Reading an antibody interface through its mutations

A proline sits at the middle of this binding site, where a loop runs into a short helix beside a patch of strands. The target is a TIGR03067 domain-containing protein from Planctomycetota, and the binder is an antibody Fv. All structures and binding effects here are computed predictions, not measurements.

The target sequence is: MKTTIATTLLFTSGLVFLAAGEASDLDRLQGAWIVAALIEEGKAVPAGDLADLEVVVQKDIFTVNEKGKAIAQYQFTLAPAKTPKTIDFTHLIGKDKGTKEPGIYVIEKDQIKFCLDESKKARPTTFAGETYSVIVVKRKPAK

The starting design is: VH: EVQLVQSGAEVKKPGASVKVSCKASGYSEDLEYIYWVRQAPGQGLEWIGEIVTLVDYTNFNEKFKSRATLTVDTSTSTAYLELSSLRSEDTAVYYCARPSEDLYWGQGTLVTVSS VL: DIQMTQSPSSLSASVGDRVTITCKASQNVGRYFAWFQQKPGKAPKGLIRSASTLLSGVPSRFSGSGSGTDFTLTISSLQPEDFATYYCQQLYSGPRTFGQGTKVEIK

Predicted starting complex, target first:
């Protein structure tokens, strides 16, 4: 059974050419985020089980922490000129290390939404699908 | 912490519909994930369905899927369950609940379906 | 649907007794699992989330253990206010099914 979003490992490399739109979105992704909602392959994860999760984005590295320990880590690349905007994840740790996951994202005022279709290994076209994995993150509140 | 306050008891005839409300005392964030459960007299707990508003997600127990509608009005911080085509076996106390850190439940709403 | 089977369906106990209630899931639910207490005429009250995490305000005499398919609620020293019906719930997938309940009665 997969743990939440963390059962999978990948390896990363490479220099990324950044378009102006990609650079702006990359900057907006930086920092620490709480997980406000999670759908795993069409199954909602109860909010109480998200309380210990944190997403940290540093440069092109997307890290999921549970109680301060990295349980998943990805390198990502963005294509913000696409509709919907695309994000490609490459797993950096775990048993699926090196595996690529095509996804989509949207940046909203107070949150960012990411979507994958892990069961089909195909890029989702919307944020609402019966087999999709969706994560919504919000900035950590000021202390 | 959060309180979920439900609408009052209702008496309905078979074939009618009922709409139960669940108002959060805090902000609309308290309704980001809500599920609904019912309990017939003397019986256990039966899960009806859930709504996750941040991702426009609903999911239902198949038993209720054709008759139940879940909505959230963020402007009033109120969640709703509407159940149509009522039968006598729908007589139950209906609860809203948050599967959050506190696992908080509303106080329940008795719906009685009788002719 | 994932079926949740509680044991026993009812038990009689005295104040001060150690009480153990078990819940078995028909398939692996990991740690997506909760325990609730319900008194007559009242809404259920959460006790434990994530299989073993005690909720704020719940007395330390309550504890939960297990993962996967086998889960246990323990009350280390039963108090008069603990006479109630207890329910388990899996939170792994919809429908989020409950066990049938365990009624704890005064002996």
């Amino acid at each position: 059974m997969k743990t939440t979003i963390a059962t999978t490992l990948l390896f990363t490399s490479g220099l990324v050419f950044l378009a102006a739109g990609e650079a702006s979105d990359l900057d907006r992704l930086q920092g620490a985020w709480i997980v406000a909602a999670l759908i795993e392959e069409g199954k909602a994860v109860p909010a109480g089980d998200l309380a210990d999760l944190e997403v940290v984005v540093q440069k092109d590295i997307f890290t999921v922490n549970e109680k301060g320990k990295a349980i998943a880590q990805y390198q990502f690349t963005l294509a913000p000129a696409k509709t919907p905007k695309t994000i490609d994840f490459t797993h950096l740790i775990g048993k699926d290390k090196g595996t690529k996951e095509p996804g989509i994202y949207v940046i909203e005022k107070d949150q960012i939404k990411f979507c994958l279709d892990e069961s089909k290994k195909a890029r989702p076209t919307t944020f609402a699908g019966e087999t999709y994995s969706v994560i919504v993150v919000k900035r950590k509140p000021a202390k | 912490e959060v309180q979920l306050v439900q609408s009052g008891a209702e008496v309905k005839k078979p074939g009618a519909s009922v709409k139960v409300s669940c108002k959060a005392s805090g902000y609309s964030e308290d309704l980001e994930y809500i599920y609904w459960v019912r309990q017939a007299p003397g019986q256990g707990l039966e899960w009806i369905g859930e709504i996750v508003t941040l991702v426009d997600y609903t999911n239902f127990n198949e038993k209720f899927k054709s008759r139940a509608t879940l909505t959230v009005d963020t402007s009033t911080s109120t969640a709703y369950l509407e159940l149509s085509s009522l039968r006598s076996e729908d007589t139950a106390v209906y609860y809203c609940a948050r599967p959050s850190e506190d696992l908080y439940w509303g106080q329940g709403t008795l719906v009685t379906v009788s002719s | 649907d994932i079926q949740m089977t509680q044991s026993p369906s009812s038990l009689s106990a005295s104040v001060g007794d150690r009480v153990t209630i078990t819940c078995k899931a028909s398939q692996n639910v990991g740690r997506y699992f909760a325990w609730f207490q319900q008194k007559p005429g009242k809404a259920p009250k959460g006790l434990i989330r994530s299989a073993s995490t005690l909720l704020s305000g719940v007395p330390s005499r309550f504890s939960g253990s297990g993962s996967g398919t086998d889960f246990t609620l323990t009350i280390s020293s039963l108090q008069p206010e603990d006479f109630a019906t207890y329910y388990c719930q899996q939170l792994y997938s919809g429908p989020r099914t409950f066990g049938q309940g365990t009624k704890v009665e005064i002996k």

Numbering is sequential along each chain, not by an antibody scheme. Binder residues are marked heavy or light, and all others belong to the target. Each step is compared with the baseline, the best design so far.

The first step combines heavy Tyr33Asn, heavy Tyr57Phe and light Arg49Pro. Heavy Tyr33 rests against target Ala44 and Pro46, heavy Tyr57 covers Ile39 and Ala44 and hydrogen-bonds to the Gly42 backbone, and light Arg49 hydrogen-bonds to the Gly48 backbone. Is predicted binding diminished? Yes, severely, so the starting design stays. The variant has no reliable docked position, and the blame cannot be assigned to any one mutation.

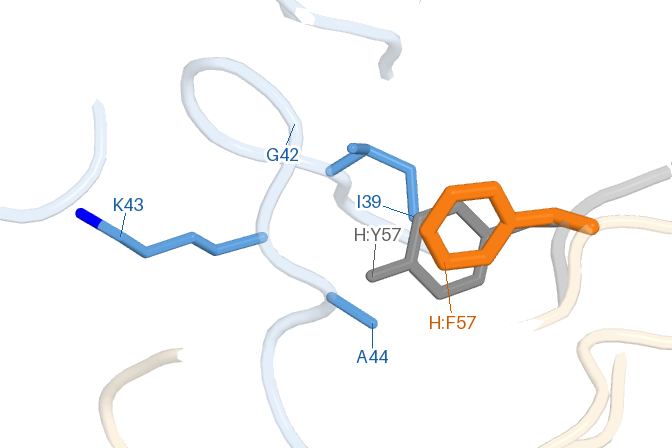
Heavy Tyr57Phe is overlaid on the earlier design's pose, with the old side chain gray, the new one orange and target Ile39, Gly42, Lys43 and Ala44 blue. Only one of the repeated predictions is pictured each time, with dashes for its possible hydrogen bonds; the text follows the consensus of the predictions, so the two can differ.

Light Arg49Gln alone changes the framework residue that bonds to the target Gly48 backbone. Does predicted binding improve on the baseline? No, it declines sharply, and no convincing complex forms. Glutamine can donate hydrogen bonds too, so the position probably needs arginine's reach or its guanidinium group.

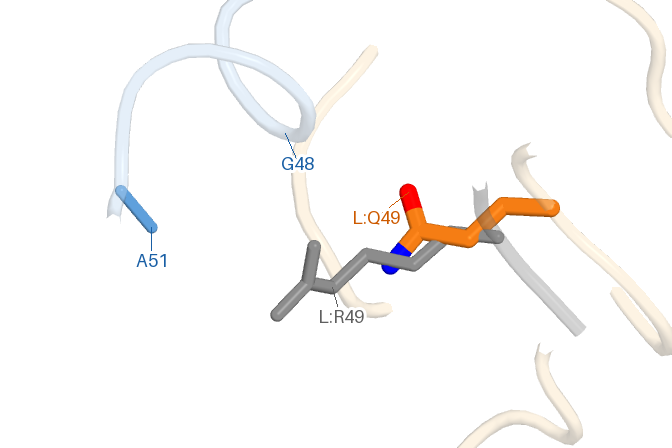
Light Arg49Gln is shown with target Gly48 and Ala51.

Light Leu91Gly removes a CDR-L3 side chain that presses on target Pro46. Keep or toss? Keep: predicted binding improves, and this becomes the baseline. The glycine only grazes Ala44 and Pro46, but heavy Tyr33 gains packing against Val45, as does light Arg49 against Gly48. Losing bulk may let the other residues settle closer.

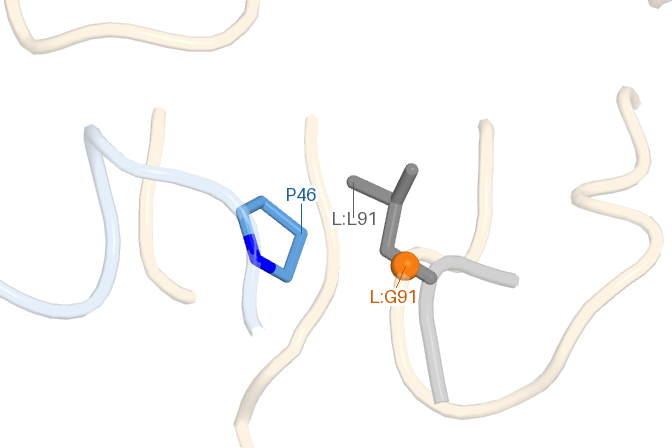
Light Leu91Gly is shown beside target Pro46.

Light Gly94Lys adds a charged side chain at a CDR-L3 position with no lasting target contact. Is modelled binding diminished? No, it is about the same, and the baseline stands. The lysine finds no steady partner either, which likely explains the indifference.

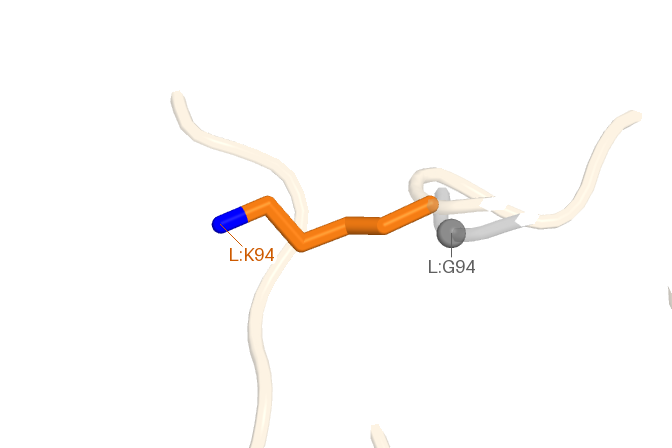
Light Gly94Lys is shown with no target residue near enough to draw.

Heavy Leu54Ser alters a CDR-H2 residue that lies across target Ala36, Ala37, Val136 and Lys138 and hydrogen-bonds through its backbone to Lys113. Is binding expected to improve? No, it falls steeply, and leucine stays. Serine retains the backbone bond but nestles only against Val136. Elsewhere, heavy Tyr33 loses Ala44, and heavy Tyr57 and heavy Pro99 lose their bonds to Gly42 and Ala47, respectively. The leucine appears to be a hydrophobic anchor on the strands that steadies the wider interface.

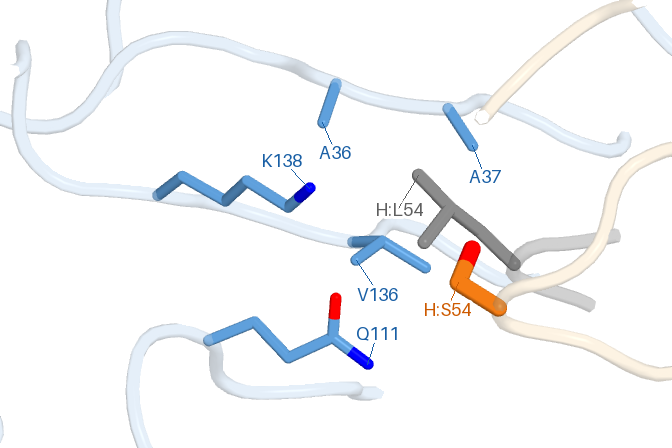
Heavy Leu54Ser is shown with target Ala36, Ala37, Gln111, Val136 and Lys138.

Heavy Leu54Pro, light Arg49Ser and light Ser50Thr together replace that leucine, the arginine at target Gly48 and a serine that hydrogen-bonds to target Asp49. Keep or toss? Toss: predicted binding is far worse, with no trustworthy bound structure. The leucine and arginine have each proved sensitive alone, so this says little about the threonine.

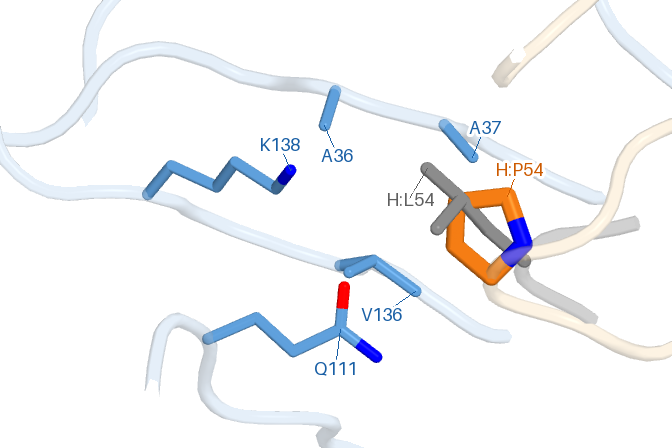
Heavy Leu54Pro is shown with target Ala36, Ala37, Gln111, Val136 and Lys138.

Heavy Glu101Leu puts a hydrophobic side chain where a CDR-H3 glutamate leans on target Ala51 in the helix. Is computed binding diminished? Yes, and the mutation is dropped. Leucine still meets Ala51, so the contacts do not explain the loss. Perhaps the position is partly exposed and prefers a polar tip.

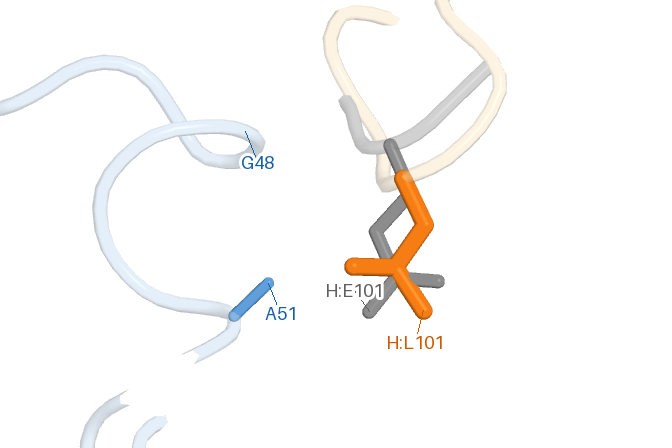
Heavy Glu101Leu is shown near target Gly48 and Ala51.

Heavy Tyr57Ile replaces a CDR-H2 tyrosine that covers target Ile39 and Ala44 and, in this baseline, hydrogen-bonds to the Gly42 and Ala44 backbones. Does predicted binding improve? No, it declines, so tyrosine stays. Isoleucine holds only Ile39, while heavy Leu54 loses Val136 and Lys138 and heavy Val55 loses Val134. The ring and hydroxyl probably grip the target loop and help seat their neighbors on the strands.

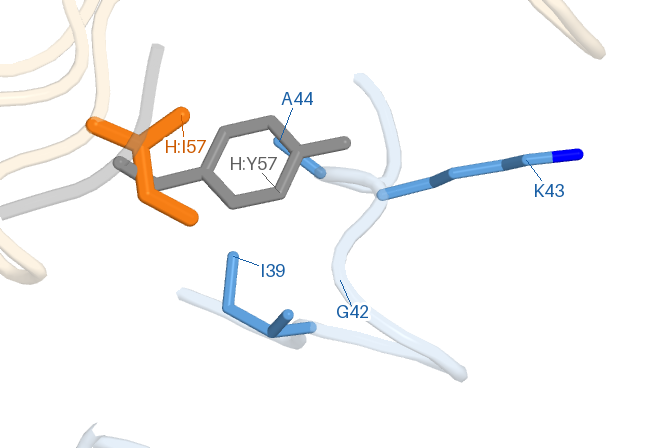
Heavy Tyr57Ile is shown with target Ile39, Gly42, Lys43 and Ala44.

Heavy Tyr35Leu changes a CDR-H1 residue that merely brushes target Pro46. Keep or toss? Toss: modelled binding worsens greatly, and no dependable docking emerges. So faint a contact cannot account for this. The tyrosine may instead support the shape of the antibody's own binding surface.

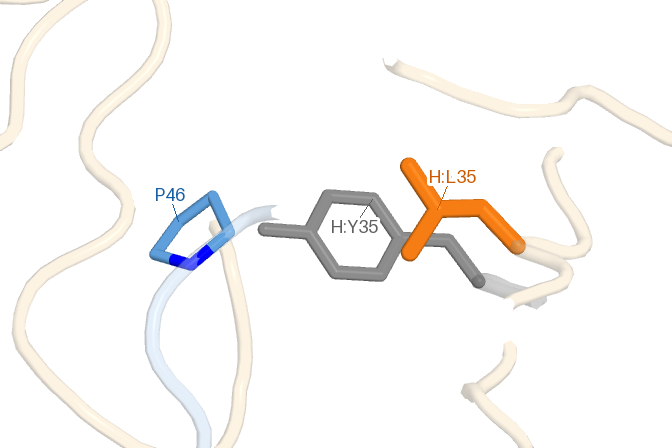
Heavy Tyr35Leu is shown beside target Pro46.

Heavy Val55Ala trims a CDR-H2 side chain that sits against target Ile39 and Val134. Is predicted binding diminished? No, it is roughly unchanged, and the baseline keeps valine. Alanine still reaches Ile39, although the Val134 contact and the bond from heavy Tyr57 to Ala44 disappear. A small nonpolar group seems sufficient here.

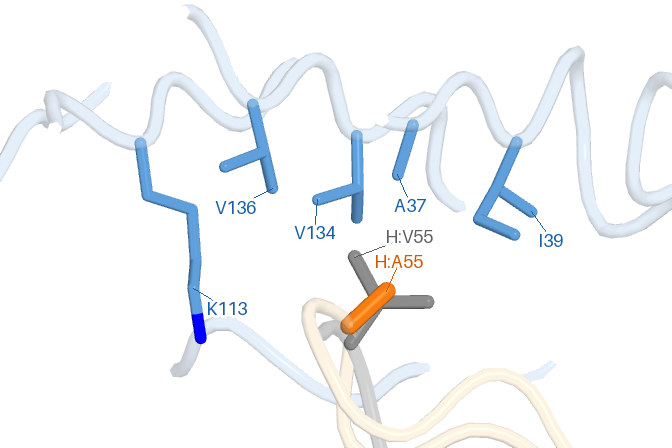
Heavy Val55Ala is shown with target Ala37, Ile39, Lys113, Val134 and Val136.

Heavy Glu50Asp, heavy Ser100Tyr and light Arg31Tyr all change residues with only glancing contacts: the glutamate at target Ala44, the serine at Ala47 and Gly48, and the arginine at Asp49. Does computed binding improve? No, it drops heavily, leaving no credible complex, and the set is discarded. A bulky tyrosine at heavy position 100 might crowd the helix, but no variant isolates that mutation.

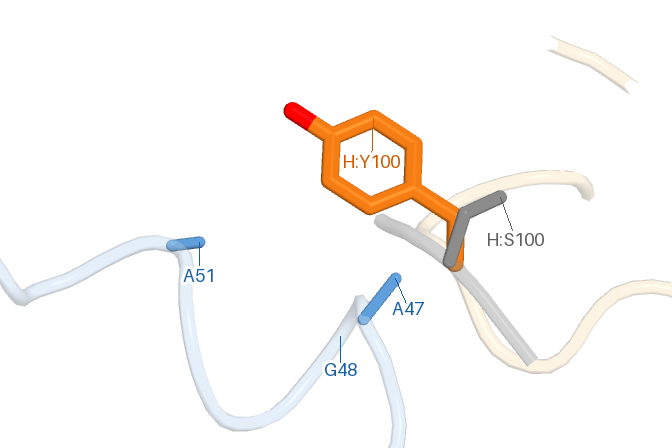
Heavy Ser100Tyr is shown with target Ala47, Gly48 and Ala51.

Heavy Ser100Gly, light Tyr32Arg and light Pro95Asn come together. The serine skims target Ala47 and Gly48, the CDR-L1 tyrosine lies against Val45 and Asp49, and the proline has no regular target partner. Keep or toss? Keep: predicted binding improves, and all three enter the baseline. Light Arg32 forms salt bridges with Glu40 and Asp49 while resting along Val45, Pro46 and Asp49. The glycine remains marginal and the asparagine unengaged. Heavy Tyr33 trades its loop packing for a hydrogen bond to the Val45 backbone, heavy Tyr57 gains Lys43, and heavy Pro99 settles against Ala47. Charge pairing is a plausible cause, though the credit belongs to the set.

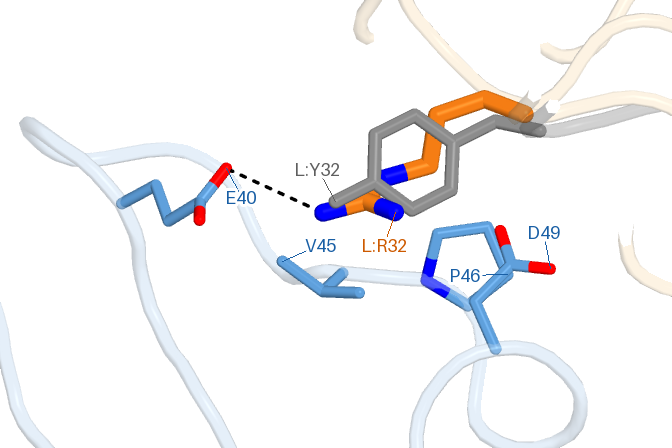
Light Tyr32Arg is shown with target Glu40, Val45, Pro46 and Asp49.

Heavy Glu29Asp shortens a CDR-H1 acid that hardly reaches target Lys138. Is modelled binding diminished? No, it stays about level, and the baseline is unchanged. Aspartate makes a salt bridge with Lys138, and heavy Tyr33 regains Pro46. An exposed ion pair may return little more than it costs to displace water.

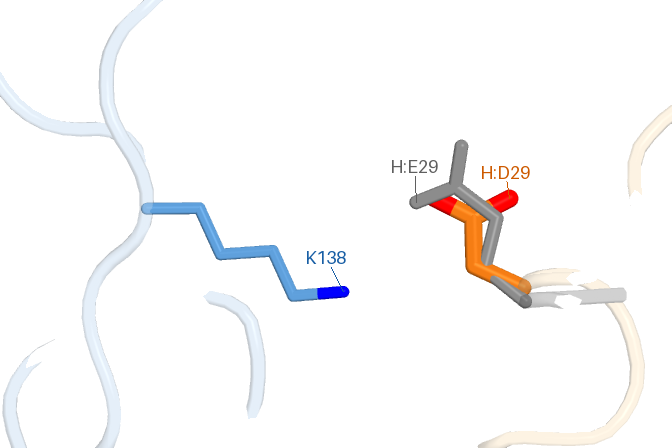
Heavy Glu29Asp is shown beside target Lys138.

Heavy Glu101Lys reverses the charge of a residue that now only grazes target Ala51. Does predicted binding improve on the baseline? Yes, and the mutation is carried forward. Lysine lies against Ala51, heavy Val55 gains contact with Val134, and heavy Tyr33 exchanges its Val45 bond for packing against Pro46. Since leucine also reaches Ala51 yet fares worse, packing alone is an unlikely explanation. A positive tip may suit the acidic neighborhood of Asp49 and Asp52, although the lysine forms no salt bridge.

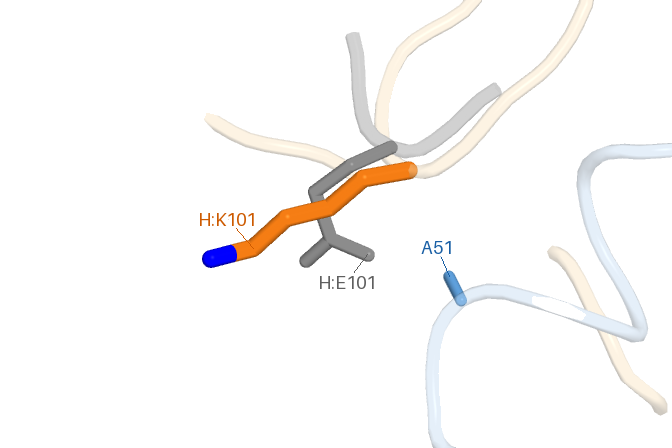
Heavy Glu101Lys is shown beside target Ala51.

Light Arg31Ser shrinks a CDR-L1 residue in faint contact with target Asp49. Keep or toss? Either would do: expected binding is about the same, so the baseline retains arginine. Serine is just as peripheral, which suggests that this charge contributes little.

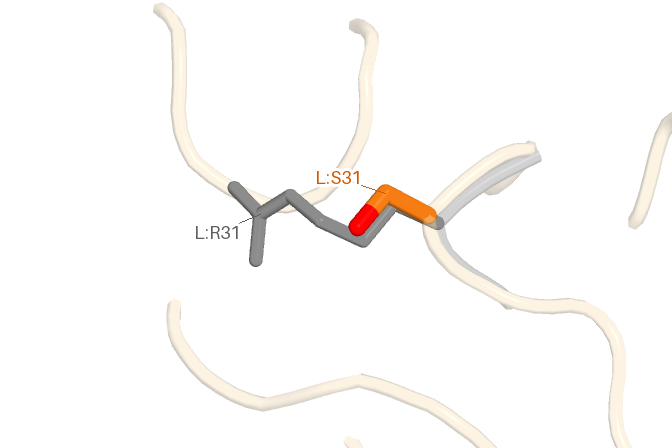
Light Arg31Ser is shown with no target residue near enough to draw.

Light Arg49Lys preserves the charge of an arginine that rests on target Gly48, bonds to its backbone and by now also forms a salt bridge with Asp52. Is predicted binding diminished? Yes, greatly, and arginine stays. Lysine maintains the Gly48 contacts but loses Asp52, and heavy Tyr33 slips off Pro46. Together with the glutamine result, this suggests that the long side chain and forked guanidinium matter beyond charge or hydrogen bonding alone.

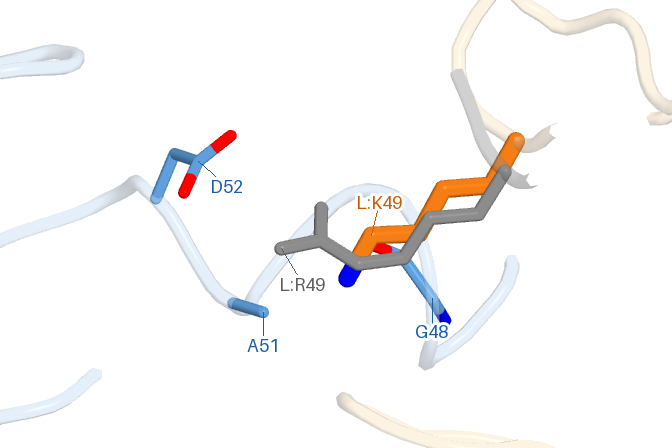
Light Arg49Lys is shown with target Gly48, Ala51 and Asp52.

The best design carries heavy Ser100Gly, heavy Glu101Lys, light Tyr32Arg, light Leu91Gly and light Pro95Asn. It is predicted to bind far better than the start, with a confidently modelled interface.

Its sequence is: VH: EVQLVQSGAEVKKPGASVKVSCKASGYSEDLEYIYWVRQAPGQGLEWIGEIVTLVDYTNFNEKFKSRATLTVDTSTSTAYLELSSLRSEDTAVYYCARPGKDLYWGQGTLVTVSS VL: DIQMTQSPSSLSASVGDRVTITCKASQNVGRRFAWFQQKPGKAPKGLIRSASTLLSGVPSRFSGSGSGTDFTLTISSLQPEDFATYYCQQGYSGNRTFGQGTKVEIK

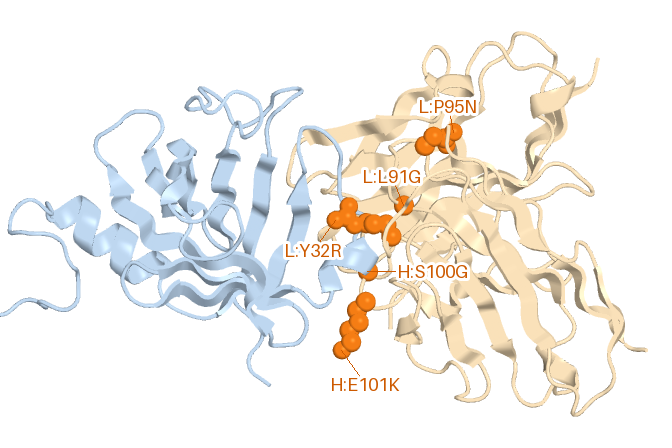
The whole final complex is shown with the target pale blue, the binder pale orange and side chains that differ from the start as orange spheres.

The predictions favor a binder that spans the target's strands, loop and helix. On the strands, they favor a hydrophobic leucine at heavy position 54, with valine or alanine beside it at heavy 55, while heavy Glu32 pairs with Lys138. Along the loop, they favor tyrosine at heavy 57 and room at light 91, where glycine beats leucine. Heavy Tyr33 and light Arg96 meet the central Pro46, though neither is tested alone.

Around the helix and its acidic neighbors, the predictions favor arginine specifically at light 49, lysine at heavy 101 and, as part of a combined change, arginine at light 32. They disfavor shrinking heavy Leu54 to a polar residue, replacing light Arg49 even with lysine, and placing branched aliphatic side chains at heavy 35, 57 or 101. Adjusting charged residues at the fringe, at heavy 29, light 31 or light 94, makes little predicted difference.